# An antibody Fv against Pyrobaculum arsenaticum dephospho-CoA kinase

The binder covers a patch of loops and helices, with a little strand, on the GTP-dependent dephospho-CoA kinase of Pyrobaculum arsenaticum. This surface mixes nonpolar side chains and accessible backbone with acidic and basic residues.

Target sequence: MTCYKLSRRRDLFAFPYPLTVWRDPPRSVEVVRDFVESYDIRHIYTVGDVVTRNFLEYGLAPTSVAVDEKTRRGIKVEGLGLYKRVIRVNNPPGYITEEAWAAVEEAVEGGVLIKVDGEEDMLSLAFIKLAPPRSVVAYGHYLGALVAIPVDWYRDSILRLFNYLEQCQQKA

Starting Fv: VH: EVQLLESGGDLVQPGGSLRLSCAASGFTFSSYAMSWVRQAPGKGLEWVSAISGSGGTTYYADSVKGRFTISRDNSQNTLYLQMNSLRVEDTAVYICAKDWFFFFGYFDYWGQGTLVTVSS VL: DIQMTQSPSSLSASVGDRVTITCRASQGIRGWLAWFQQKPGKAPKSLIYAASKLEDKVPTQFSGSGSGTDFTLTISSLQPEDFATYYCQQNEDHPFTFGGGTKVEIK

Predicted starting complex, target first:
Amino acid sequence: MTCYKLSRRRDLFAFPYPLTVWRDPPRSVEVVRDFVESYDIRHIYTVGDVVTRNFLEYGLAPTSVAVDEKTRRGIKVEGLGLYKRVIRVNNPPGYITEEAWAAVEEAVEGGVLIKVDGEEDMLSLAFIKLAPPRSVVAYGHYLGALVAIPVDWYRDSILRLFNYLEQCQQKA
Amino acid sequence: EVQLLESGGDLVQPGGSLRLSCAASGFTFSSYAMSWVRQAPGKGLEWVSAISGSGGTTYYADSVKGRFTISRDNSQNTLYLQMNSLRVEDTAVYICAKDWFFFFGYFDYWGQGTLVTVSS
Amino acid sequence: DIQMTQSPSSLSASVGDRVTITCRASQGIRGWLAWFQQKPGKAPKSLIYAASKLEDKVPTQFSGSGSGTDFTLTISSLQPEDFATYYCQQNEDHPFTFGGGTKVEIK
């Protein structure tokens, strides 16, 4: 996969795609748990420190996760020792770099912690593209909601967002 | 450290019932699916049953479906297997296994097992 | 149900030998395949997950390969502690079925 950068229509990347849960944890995680159990979802991928912490803490251990190394004061994600493979990538804000693609390609096989130098937000699109059938990709919405994308239902619709990205040569 | 300790194995007659327990510690029990795997003497591993972290979803091998019931008590960190209408071919060591993630299907920790013998 | 066919069912080998064990799935399982080692009277021990990724503290003589339906566990140079029974197990879908096992015995 080649490098992409966000070019236009940033509003579409902020749209609260289904499933969007407007509840505080643990309720937000419980809603996702009910969904994944009801539809026989096999894999969960989380993108973002807060989402990852909440899923690990409230009982829905993700198959692989992506977090940045820029921890906000007071935010600590415990339980990351669960992931036996740690991959570090550089990923500037608004980018999906070639090394980020490679990391996600490995992470969809399970057991991977991706530590992002930069911003991890765009890696959710890489996970949505590459995740196997019966997967959910979860990330935080900037307004505080939890977004959980069941790829079997929404992958193709969400991948239309690639029309608003430009290809780049990775230099960050 | 993760520990799984099975108990309740015994000698029982065909048609009888038995309840196995698995006490779990060293991890957030409710976050992970759990399985029972059995091994008849001198034979290979056979997956028996699995239960989701919440207890809301269960699966059974065809050989035990309708006779065995998997359950869990997340407040007591304990997994159970209720075995009814036992048959001689159910004789095995029953092993508790922890899923690595939510229903991932790879068992990163195994208990020691408890022996169930079904004979006249 | 996905059936796992493991071969051979047993083999005899000497210390230092290269050992190869195969596992075939009745349908595609991608790379969702694990290998376990079990010694007599002991619980199974995890060796490999995702077809080829070694568990922590597993010695490097162990390696796994394959995807789709055909998978291989290789022990590059058999050590005295490697005489055991080896099982493959698929985790593509429920029930998470095991292969029949391969007993590796000292010659």

Every structure and every effect on binding described here comes from computation, not from experiment. Residues are numbered sequentially along each chain, not by an antibody scheme. Each step mutates the incumbent, the best design so far, and is compared with it.

At the start, an aromatic run from heavy-chain Trp100 to Phe104 lies across target residues including Val36, His43, Leu60, Thr63 and Leu82. Heavy-chain CDR2 hydrogen-bonds to target Glu37 and Asp40, while the light chain meets target Arg42 and forms salt bridges with target Lys84, Glu106, Glu109 and Arg134.

## The heavy chain around target Glu37 and Asp40

Step 1 changes heavy-chain Ser54 to His and Phe102 to Met, and the pair is predicted to be neutral. His54 keeps the serine's hydrogen bond to target Glu37 and also bonds to and rests against target Arg33. Met102 retains only target Leu60, giving up the ring's contacts with Val36, Glu37 and Ile44 and the backbone hydrogen bond to Ala61. Gains at one position may offset losses at the other. The starting design remains the incumbent.

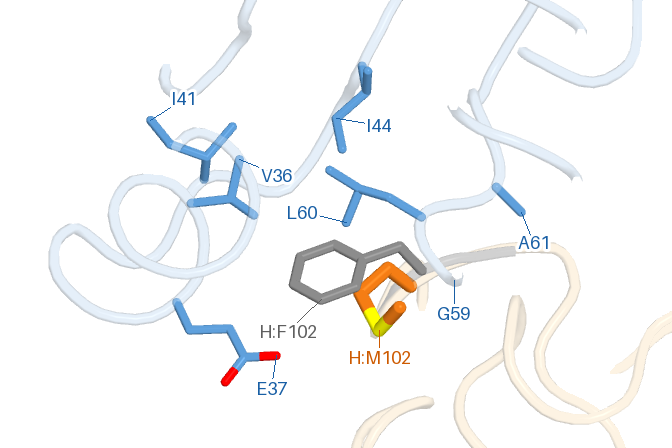
Heavy-chain Phe102 to Met, with the old side chain in gray, the new one in orange, and target residues including Val36, Glu37, Ile44 and Leu60 in blue. The close-ups each come from a single predicted structure, whose polar contacts are dashed; the discussion ignores those that don't recur across predictions.

Step 2 changes heavy-chain Ser30 to Asp and Tyr59 to Leu, and computed binding goes down sharply. In the incumbent, Ser30 only grazes target Gly59, and Tyr59 hydrogen-bonds to target Asp40. Leucine cannot make that bond, but the variant cannot be placed reliably on the target, so no new contacts are available to explain the drop. Both mutations are discarded.

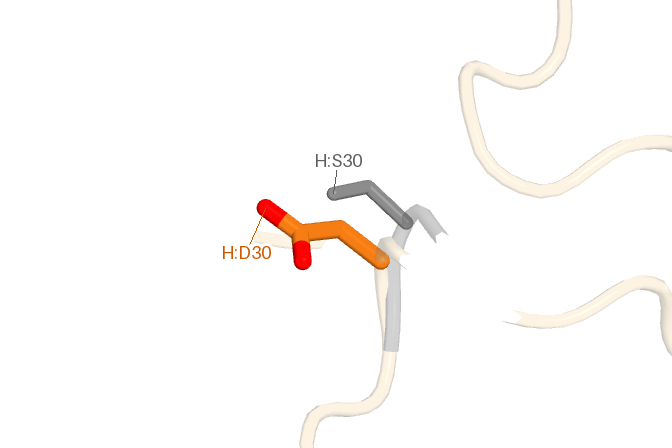
Heavy-chain Ser30 to Asp, with the old binder laid onto the new pose and no target residue near enough to draw.

In step 3, heavy-chain Thr57 to Lys and Phe102 to Tyr are together predicted to stabilize the complex. Where Thr57 hardly reaches target Glu37, the longer, positive lysine forms a salt bridge with target Asp40. Tyr102 keeps the packing against target Val36, Glu37 and Leu60 and the backbone bond to Ala61, loses Ile44, and adds a hydrogen bond to Glu37. Both mutations offer partners to acidic side chains, a plausible source of the gain, though their shares cannot be separated. This variant becomes the incumbent.

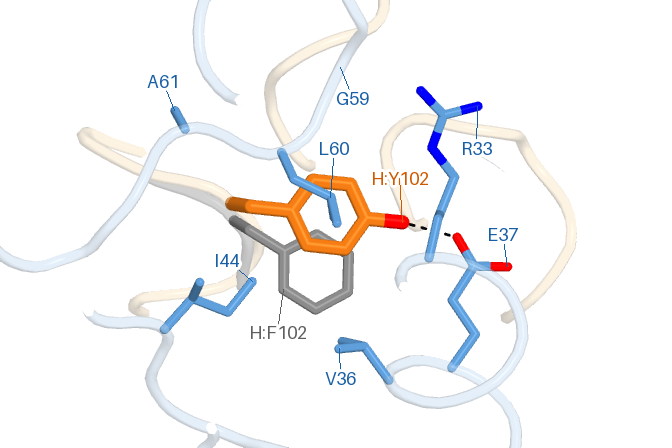
Heavy-chain Phe102 to Tyr among target residues including Arg33, Val36, Glu37, Leu60 and Ala61.

## The heavy-chain aromatic cluster

Step 4 combines heavy-chain Phe103 to Trp and Phe104 to His with light-chain Tyr49 to Thr, and the predicted effect is negative. Both heavy-chain positions keep their backbone bonds to target Arg42, and Trp103 adds packing and a hydrogen bond with target Asp40. However, heavy-chain Lys57 and Tyr59 lose their hold on that aspartate. His104 hydrogen-bonds to target His43 in place of packing on His43 and Thr63, and framework Thr49 loses the tyrosine's faint contact with target Lys84 and Gly110. The new polar contacts may not repay those displaced, and the incumbent stands.

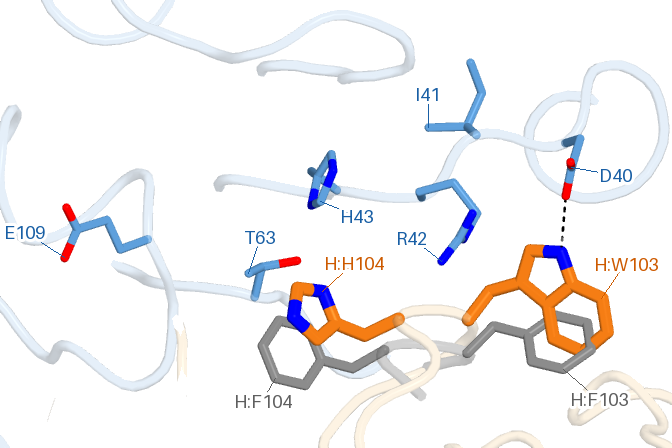
Heavy-chain Phe103 to Trp and Phe104 to His beside target Asp40, Arg42, His43 and Thr63.

Step 5 makes three heavy-chain mutations, Ser31 to Thr, Phe101 to Met and Tyr102 to Phe, and computed binding is essentially unchanged. Thr31 sits against target Gly59 as serine does. Met101 holds target Thr63 and Tyr83 but lets go of Pro62, Leu82 and Gly111, while Phe102 trades the hydrogen bond to target Glu37 for renewed contact with Ile44. In this combination, a long nonpolar side chain seems adequate at 101 and the hydroxyl at 102 seems dispensable. None of the three is carried forward.

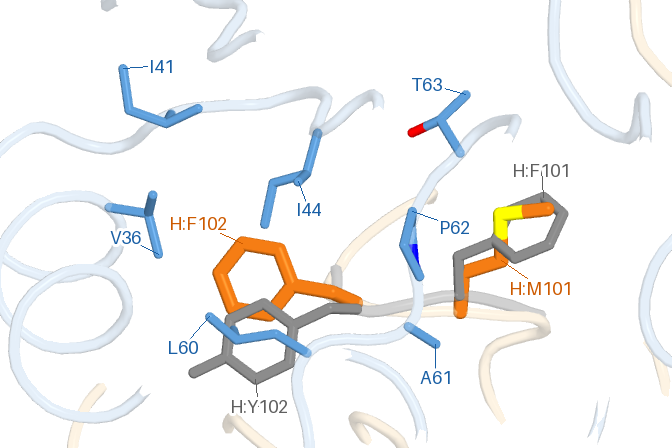
Heavy-chain Phe101 to Met and Tyr102 to Phe, with target Val36, Ile44, Leu60, Pro62 and Thr63.

Heavy-chain Thr28 to Asn, Tyr102 to Ser and Phe104 to Ala make up step 6, which is predicted to be deleterious. Asn28 reaches the backbone of target Leu56 and Glu57, where threonine has no lasting contact. Ser102 and Ala104 preserve the backbone bonds to target Ala61 and Arg42, and the serine side chain also bonds to the Ala61 backbone. The rings' packing on target Val36, Glu37, Leu60, His43 and Thr63 disappears, as does the salt bridge from heavy-chain Lys57. Hydrogen bonds apparently do not make up for the lost bulk, and the incumbent is kept.

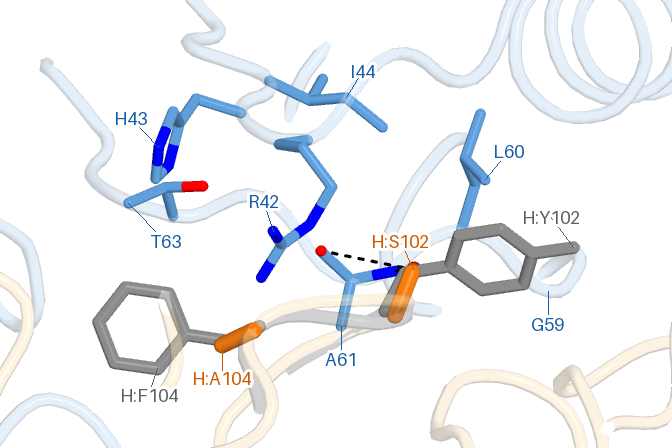
Heavy-chain Tyr102 to Ser and Phe104 to Ala, with target Arg42, His43, Leu60, Ala61 and Thr63.

Step 7 joins heavy-chain Phe104 to Tyr with light-chain Gly31 to Ser and Asn91 to Tyr, and is slightly favored by the calculation. Tyr104 keeps the phenylalanine's contacts, extends to target Gly110 and hydrogen-bonds to the backbone of target Glu109. Light-chain Ser31 brushes Glu109, which glycine does not steadily reach, and Tyr91 makes the same backbone bond to target Arg42 as asparagine. Adding a hydroxyl while keeping the ring could explain the small gain, but that mutation is not tested alone. All three enter the incumbent.

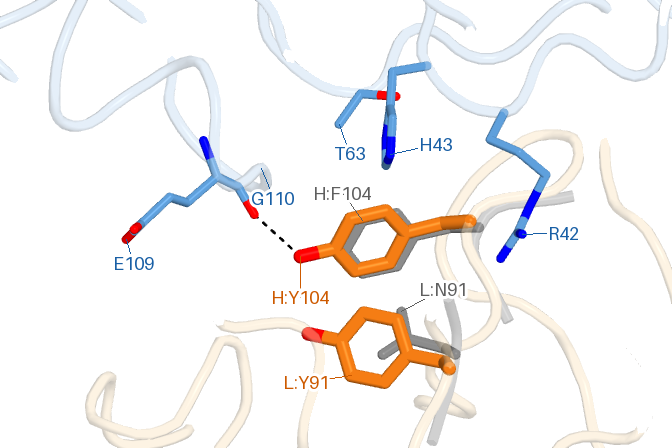
Heavy-chain Phe104 to Tyr and light-chain Asn91 to Tyr, with target Arg42, His43, Thr63, Glu109 and Gly110.

Step 8, heavy-chain Tyr32 to Trp alone, is predicted to destabilize the complex. Tyrosine lies against target Ala61 and Leu82, whereas tryptophan touches only Leu82. Other contacts shift too: heavy-chain Tyr102 exchanges packing on target Arg33 for Ala61, and heavy-chain Tyr104 leaves target Gly110. Since Tyr32 loses its packing in step 5 without a net penalty, the likelier cause is that the larger ring disturbs the surrounding fit. Tyr32 stays.

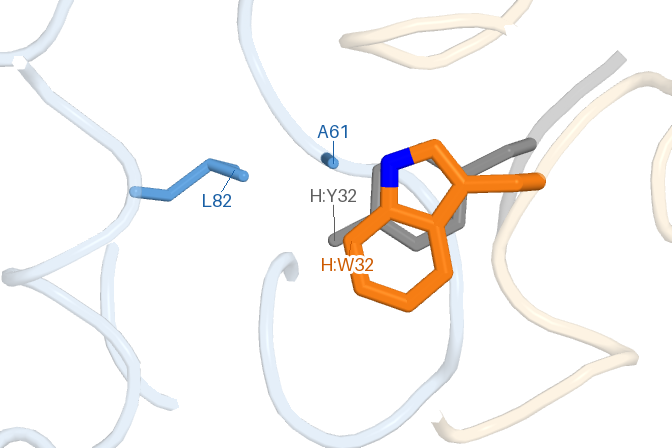
Heavy-chain Tyr32 to Trp next to target Ala61 and Leu82.

## Light-chain CDR3

Step 9 changes light-chain His94 to Ala, with a neutral predicted effect. Neither side chain makes a persistent contact with the target. Elsewhere, heavy-chain Ser31 gains hydrogen bonds to the target backbone, while several contacts lapse, including the bond from heavy-chain Tyr59 to target Asp40. The histidine appears to contribute little, and the incumbent is unchanged.

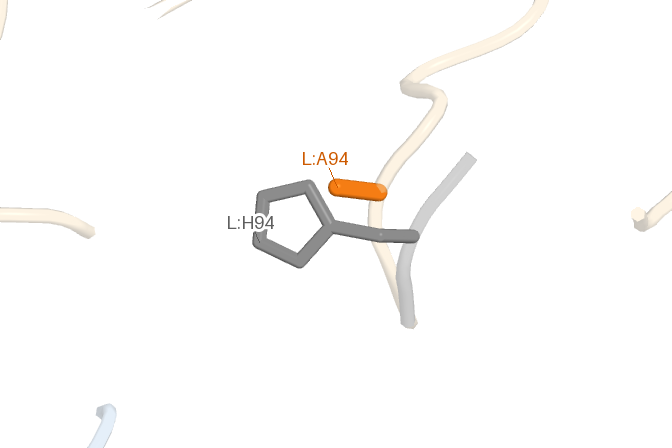
Light-chain His94 to Ala, with no target residue close enough to be shown.

With light-chain His94 to Asn in step 10, computed binding stays about level. Asparagine, like histidine, finds no stable partner on the target, and heavy-chain Tyr102 slips off target Val36 at no evident cost. The mutation is not retained.

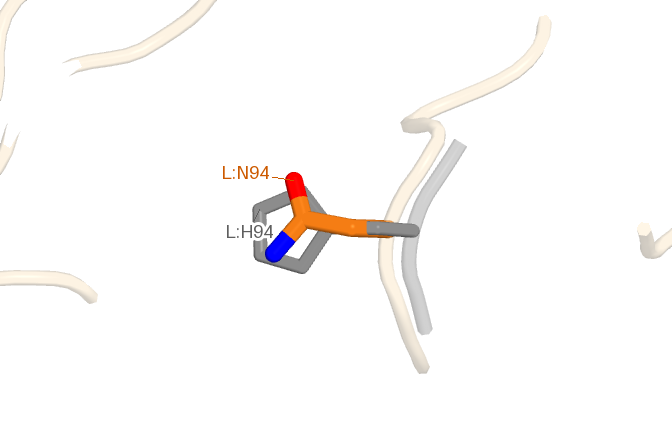
Light-chain His94 to Asn, with no target residue within drawing distance.

Step 11 changes light-chain His94 to Tyr, which is predicted to be beneficial. Unlike histidine, tyrosine just reaches target Arg42, though so marginal a contact hardly explains the result. Heavy-chain Phe103 gives up its backbone bond to Arg42 and settles against target Val36 and Glu37, while heavy-chain Tyr102 exchanges packing on target Val36 for Ala61. The larger ring may help seat the heavy-chain loop in a way that histidine, alanine and asparagine do not. Tyr94 joins the incumbent.

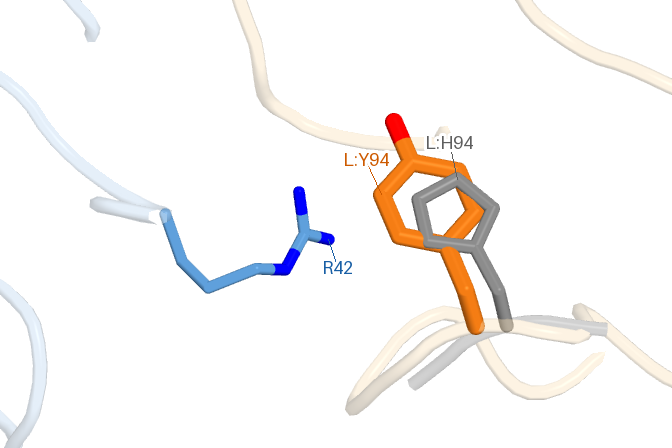
Light-chain His94 to Tyr beside target Arg42.

## The charged rim and heavy-chain CDR3

Step 12 combines heavy-chain Gly56 to His with light-chain Arg30 to Thr and Asp56 to Glu, and is neither favored nor disfavored by the calculation. Heavy-chain His56 skims target Glu37, as glycine does. Light-chain Thr30 loses the arginine's contact with target Pro132 and Pro133, and light-chain Glu56 still touches target Lys84 but without the salt bridge. These contacts seem expendable, although new hydrogen bonds from heavy-chain Ser31 and Lys57 may compensate. The incumbent stays.

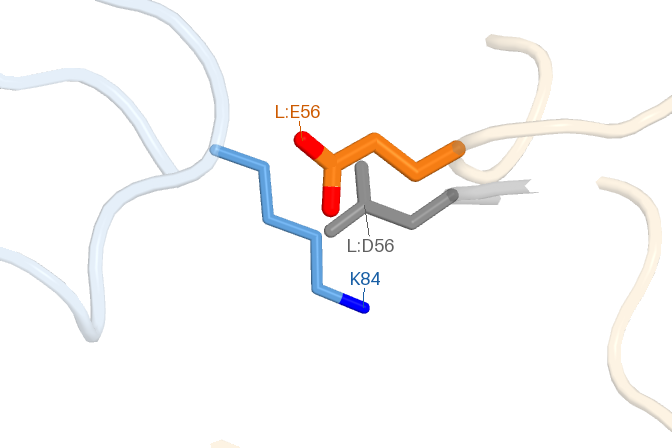
Light-chain Asp56 to Glu beside target Lys84.

In step 13, heavy-chain Phe101 to Val and Gly105 to Asp are predicted to be strongly deleterious. Phe101 spans target Pro62, Thr63, Leu82, Tyr83 and Gly111, whereas the short, branched valine reaches only Ala61 and Leu82, and heavy-chain Tyr32 loses its packing on those same residues. Asp105 turns a glancing contact with target Arg42 into a salt bridge. The loss may reflect an underfilled site at 101, the cost of fitting a charge where glycine sits, or both. Neither mutation is kept.

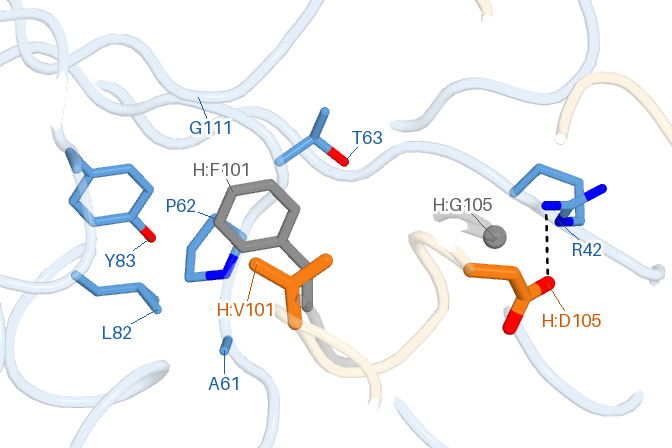
Heavy-chain Phe101 to Val and Gly105 to Asp, with target Arg42, Ala61, Pro62, Thr63, Leu82 and Tyr83.

Step 14 changes heavy-chain Tyr102 to Asp and light-chain Tyr49 to Asp, and computed binding goes far down. In the incumbent, Tyr102 lies against target Arg33, Gly59, Leu60 and Ala61 and hydrogen-bonds to Glu37 and the Ala61 backbone, while Tyr49 lightly touches target Lys84 and Gly110. The variant's modelled pose is too uncertain to yield contacts. Removing a ring and placing a negative charge near Glu37 is a plausible cause, though the light-chain mutation may share in it. The incumbent holds.

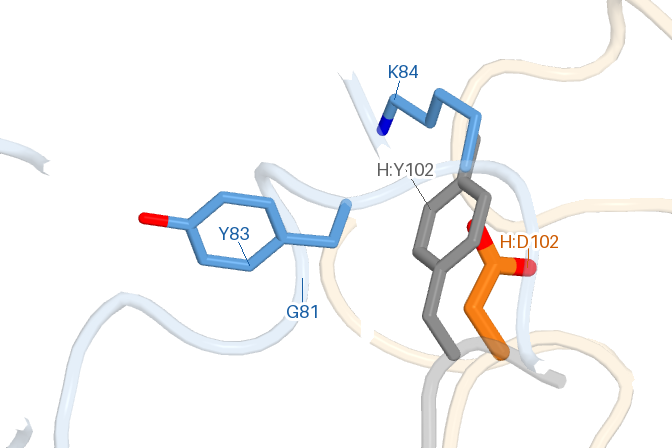
Heavy-chain Tyr102 to Asp, with the old binder laid onto the new pose and target Gly81, Tyr83 and Lys84 drawn.

## The interface as a whole

The best design overall is the one from step 11. It carries heavy-chain Thr57 to Lys, Phe102 to Tyr and Phe104 to Tyr, with light-chain Gly31 to Ser, Asn91 to Tyr and His94 to Tyr. Its predicted binding is far better than that of the start, and its interface is modelled with confidence.

Final Fv: VH: EVQLLESGGDLVQPGGSLRLSCAASGFTFSSYAMSWVRQAPGKGLEWVSAISGSGGKTYYADSVKGRFTISRDNSQNTLYLQMNSLRVEDTAVYICAKDWFYFYGYFDYWGQGTLVTVSS VL: DIQMTQSPSSLSASVGDRVTITCRASQGIRSWLAWFQQKPGKAPKSLIYAASKLEDKVPTQFSGSGSGTDFTLTISSLQPEDFATYYCQQYEDYPFTFGGGTKVEIK

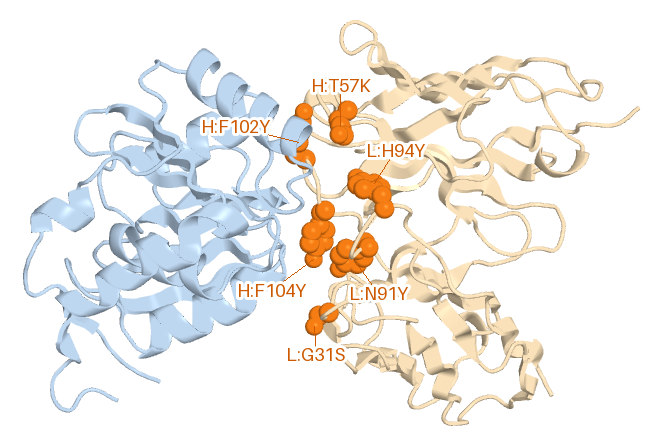
The whole final complex, with the target in pale blue, the binder in pale orange and the side chains that differ from the start as orange spheres.

The predictions favor large, mostly aromatic side chains across heavy-chain positions 100 to 104. Trp100, never varied, covers target Leu82 and Lys84. Position 101 suits phenylalanine and 102 suits tyrosine or phenylalanine, with methionine tolerated at either in the combinations tried. At 104 they favor a six-membered ring over target His43 and Thr63, perhaps with a slight edge for tyrosine. Single mutations give the clearest evidence: tyrosine is preferred to tryptophan at heavy-chain 32, and to histidine, alanine or asparagine at light-chain 94.

Around this core, the favored designs pair heavy-chain Lys57 with target Asp40, offer hydroxyls to target Glu37 and present backbone to target Arg42. Light-chain positions 30 and 56 appear more forgiving. The calculations disfavor combinations that put short side chains at heavy-chain 101, 102 or 104, even when hydrogen bonds or a salt bridge are gained. Every variant that introduces aspartate, at heavy-chain 30, 102 or 105 or light-chain 49, also fares far worse. None isolates the charge, but the predictions favor keeping new acidic groups away from those positions and leaving the aromatic packing intact.